Nanobody variants against a Bacillales post-transcriptional regulator

The target was a post-transcriptional regulator from Bacillales, possibly a single domain of it: MKITYEEIYLHVLPALESKKSEFEVYRYKKVSEQDIWNFCITKKWKKKIVPEVPLHHIVNDILSISPAEFMTFEQIENSKTSNWFSEINQEELQLLLNPKKEVE

The starting nanobody, numbered sequentially like the target, was: QVQLVESGGGLVQAGGSLRLSCAASGRTSSIDAYGWFRRAPGKEREFVATINWETIVTFYTDSVKGRFTISRDHAKNTVSLQMNSLRPEDTAVYYCAAAEVTESGGRTKKTYYWGQGTRVTVSA

All structures and binding outcomes here were computed, and none was measured experimentally.

1. Once T55R was introduced into CDR2, the predicted interaction weakened sharply. T55 had rested against target Y5 and I41 and made a backbone hydrogen bond to W37. The arginine mutant could not be placed reliably, perhaps because a long, charged side chain did not fit that largely nonpolar spot.

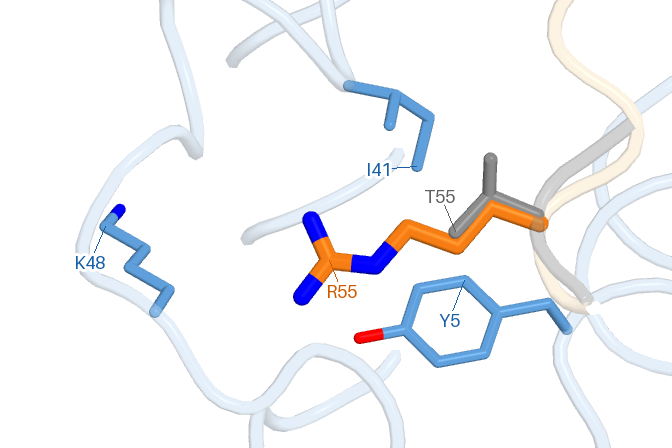
T55R, with the old side chain gray, the new one orange, and target Y5, I41 and K48 blue. In every panel, a dashed line is a polar contact in that particular model; the text follows the consensus of the predictions, so the two can differ.

2. A98Y, in CDR3, was predicted to come out behind the current lead, still the starting design. A98 had only grazed target F85, and with tyrosine there was no dependable binding mode. The ring may have crowded its own neighbours in the binder.

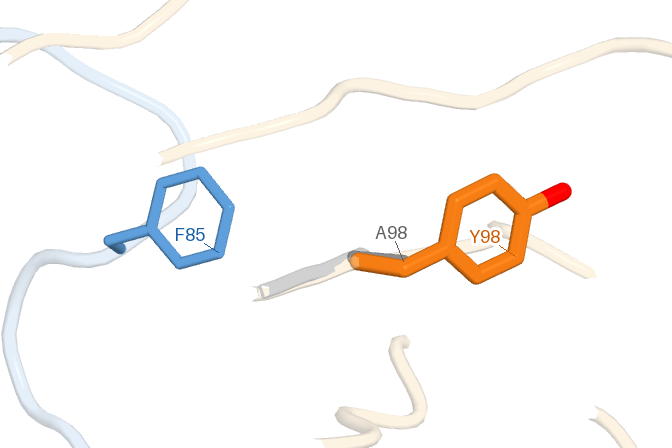
A98Y near target F85, with the mutant overlaid on the earlier pose.

3. With N52D in CDR2, the predicted affinity rose, and this mutant became the current lead. Asparagine had simply lain against target W84, whereas aspartate formed a hydrogen bond with it, plausibly because a carboxylate is a good acceptor for the indole NH. Binder D32 and V101 also met W84, while T50 and V57 left it and F59 lost target E77.

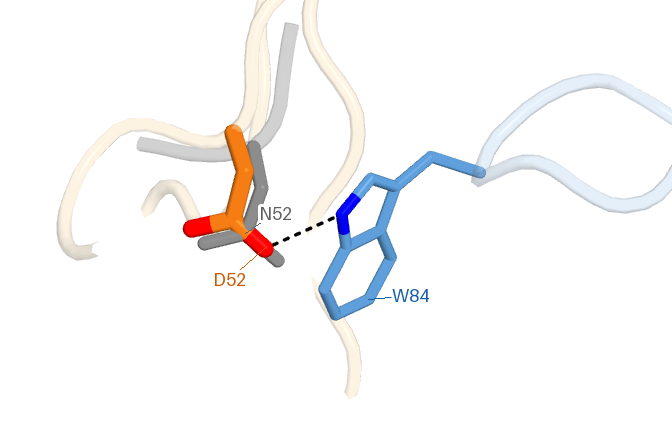
N52D beside target W84.

4. Once V57I was made in CDR2, modelled binding became much weaker. Valine had nestled among target N38, I41 and T42. One extra methylene left the complex without a credible arrangement, suggesting little spare room against this helix.

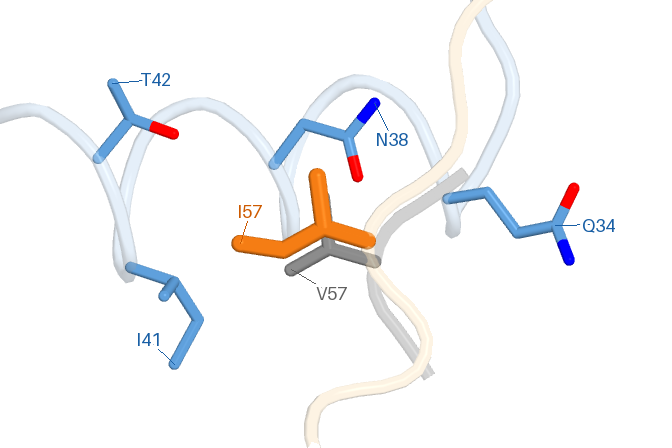
V57I with target Q34, N38, I41 and T42.

5. A99V, in CDR3, came out ahead in the prediction and joined N52D in the current lead. Alanine had touched only target F85, but valine reached W84 as well, probably burying more of the aromatic pair. Binder K110 replaced Y112 in hydrogen bonding to the W84 backbone, and a salt bridge from binder K65 to target E74 was lost.

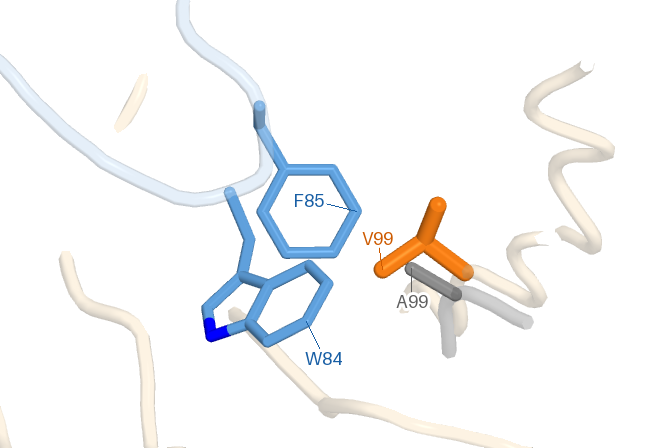
A99V with target W84 and F85.

6. With V57L, the computed affinity fell steeply. Valine's fit against target N38, I41 and T42 gave way to an uncertain placement of the binder. Since leucine and isoleucine branch differently yet fared alike, size was the likelier problem.

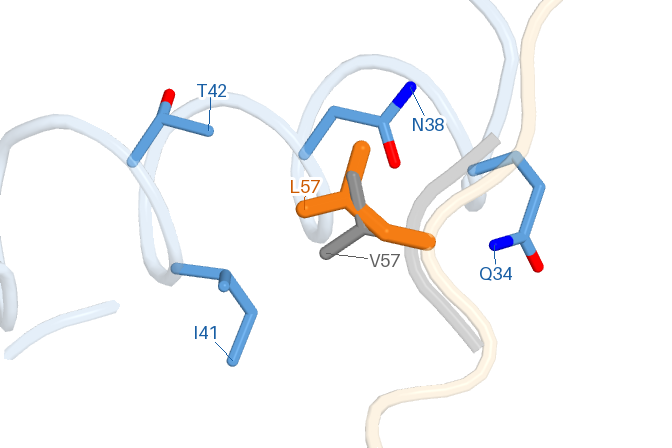
V57L with target Q34, N38, I41 and T42.

7. Once I56T was introduced into CDR2, the predicted interaction weakened greatly. Isoleucine had lain against target Y9 and W37, with a backbone hydrogen bond to Q34. No convincing complex emerged with threonine, which was presumably too small and polar to cover those rings.

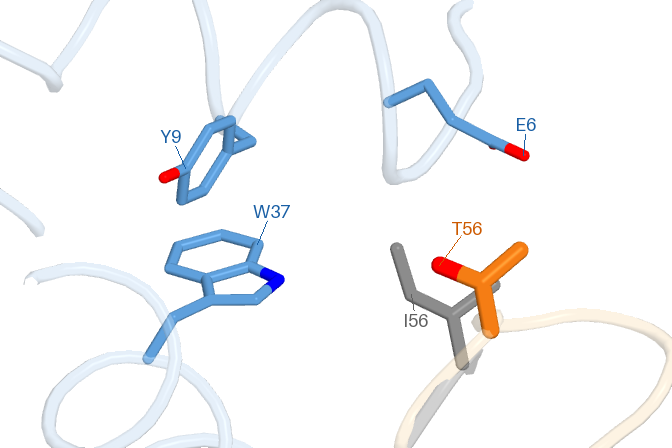
I56T with target E6, Y9 and W37.

8. T58Y, in CDR2, was expected to finish far behind the current lead. Threonine had touched target Q34 and hydrogen bonded to N38 through both backbone and side chain. Tyrosine gave up the side-chain bond while adding others to target S32 and the D35 backbone, which apparently did not compensate. Binder F47 and F59 also lost target F85 and N83, respectively.

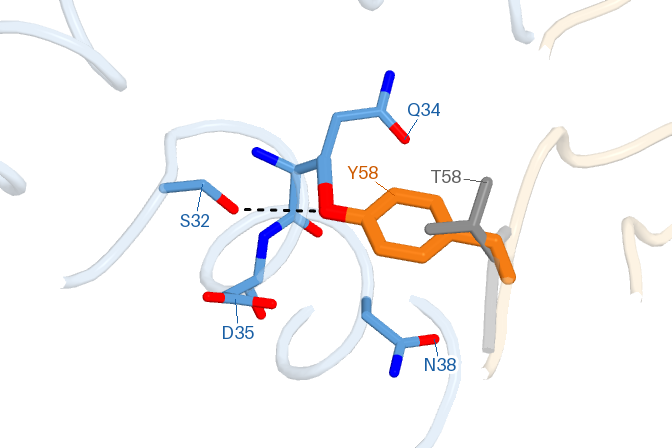
T58Y with target S32, Q34, D35 and N38.

9. With T58E, the predicted affinity dropped markedly. Glutamate kept the contact with target Q34 and the backbone bond to N38 but lost the side-chain bond, and binder F37 parted from target L93. Both substitutions at 58 thus pointed to the value of a short hydroxyl side chain within reach of N38.

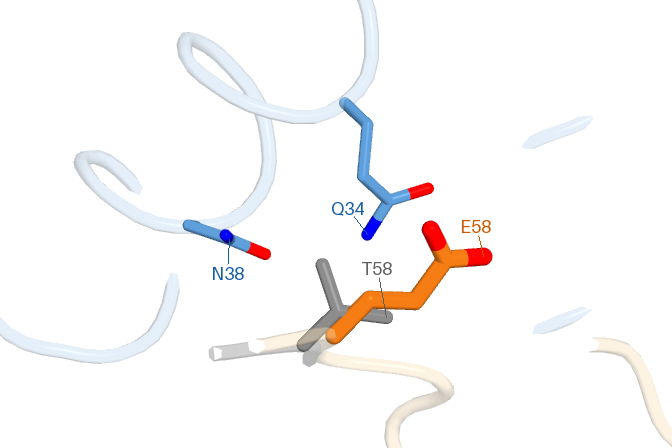
T58E with target Q34 and N38.

10. Once F59P was placed in CDR2, the modelled interaction was far weaker. Phenylalanine had leaned on target E77, S82 and N83 in the current lead, whereas the mutant had no well-defined docking. Proline removed both the aromatic ring and a backbone NH, so lost packing or a distorted strand could have been responsible.

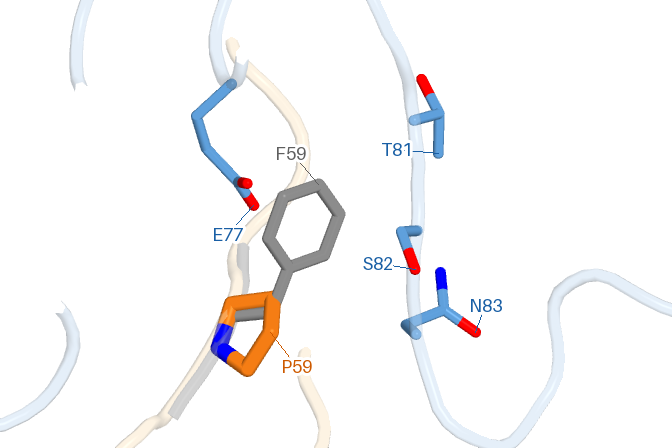
F59P overlaid on the earlier pose, with target E77, T81, S82 and N83.

11. D52T was predicted to trail the current lead by a wide margin. Aspartate had both touched and hydrogen bonded to target W84, while threonine made no persistent target contact. Binder I56 also exchanged target Y9 and W37 for E6, suggesting that residue 52 helped to seat the rest of CDR2.

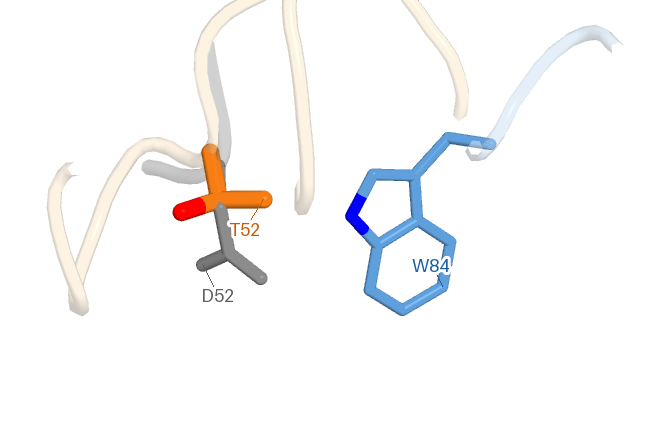
D52T beside target W84.

12. With I56Y, the computed affinity fell heavily. Isoleucine had fitted against target Y9 and W37, but tyrosine yielded no trustworthy complex. Taken with I56T, this implied a need for a medium-sized aliphatic side chain, even against an aromatic patch.

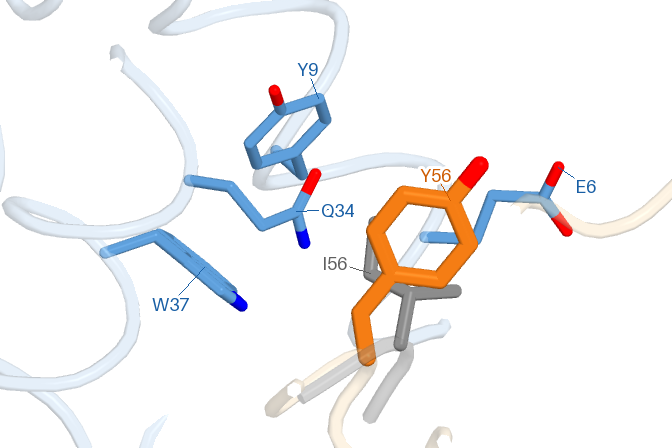
I56Y with target E6, Y9, Q34 and W37.

13. Once Y34D was introduced into CDR1, predicted binding weakened. Both residues only brushed target F85, so the contacts did not explain the result.

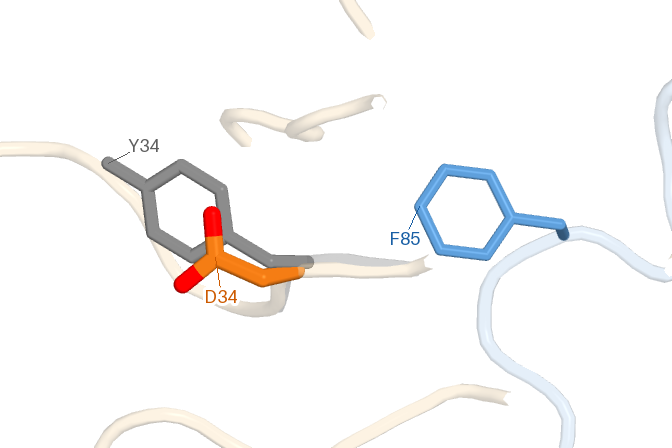
Y34D near target F85.

14. Y112W, in CDR3, came out behind the current lead in the prediction. Tyrosine had covered target F85 and I88, and tryptophan kept I88 but traded F85 for W84 and L96. Binder D32, F37 and T50 lost target W84, L93 and F85, respectively, as though the larger ring had unsettled the surrounding packing.

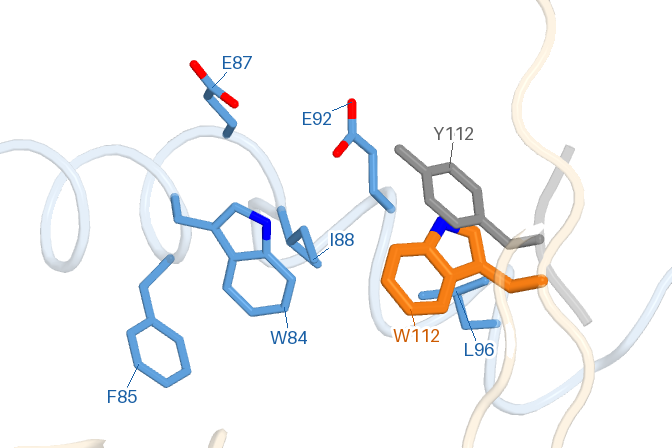
Y112W with target W84, F85, E87, I88, E92 and L96.

15. With G35N in CDR1, the modelled affinity fell sharply. Glycine had lain just within reach of target F85, whereas asparagine held no lasting contact and the binder shifted. Binder D32 and A33 came away from target W84, and F37 moved from target F85 to I88. The absence of a side chain had probably left room for F85.

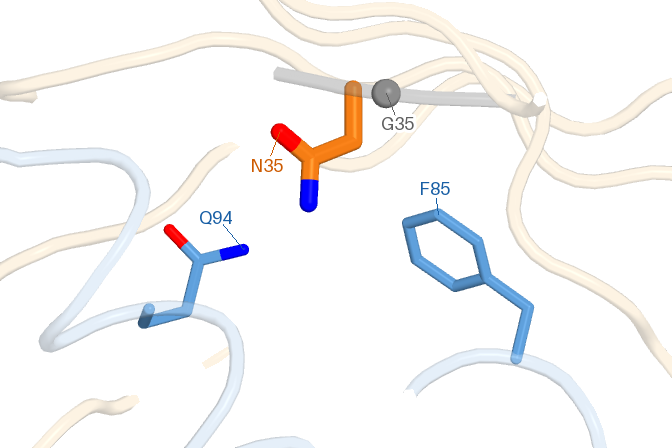
G35N with target F85 and Q94.

16. Once D32N was introduced into CDR1, the predicted interaction strengthened, and the substitution was kept. Both residues lay against target W84, and the salt bridge from binder K65 to target E74 returned. A neutral amide may have suited the indole better here, although the local contacts did not settle the reason.

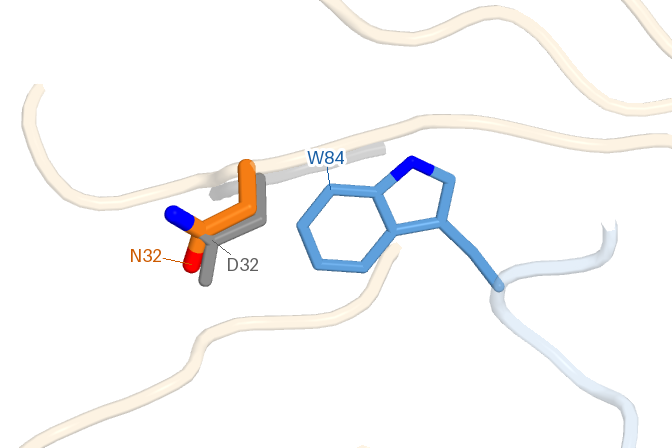
D32N beside target W84.

The best design carried D32N, N52D and A99V. It was predicted to bind far better than the start, with a confidently modelled interface, and its sequence was: QVQLVESGGGLVQAGGSLRLSCAASGRTSSINAYGWFRRAPGKEREFVATIDWETIVTFYTDSVKGRFTISRDHAKNTVSLQMNSLRPEDTAVYYCAAVEVTESGGRTKKTYYWGQGTRVTVSA

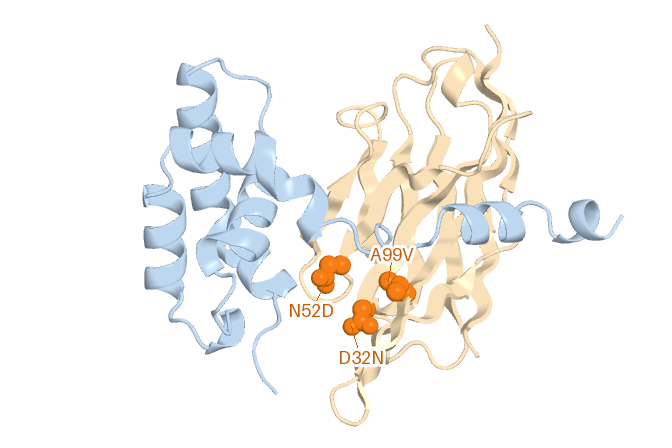
The final complex, with the target pale blue, the binder pale orange and the side chains changed from the start as orange spheres.

Overall, the predictions favored a close fit around the target's loop residues W84 and F85. On the binder, that meant aspartate at 52 to hydrogen bond with W84, neutral asparagine at 32, valine at 99 to span both rings, glycine at 35, and tyrosine over tryptophan at 112. Framework F37, R45 and W114 extended the interface over target L93, L96 and L97, and K65 and R72 paired with acidic target residues, though none of these positions was varied.

Against the target helices bearing Y5, Y9 and Q34 to T42, the predictions favored compact CDR2 side chains: threonine at 55, isoleucine at 56, valine at 57 and threonine at 58 to bond with target N38. They disfavored extra bulk anywhere in that stretch, a small polar residue at 56, proline in place of F59, and even some changes where the binder hardly met the target, namely Y34D, G35N and A98Y.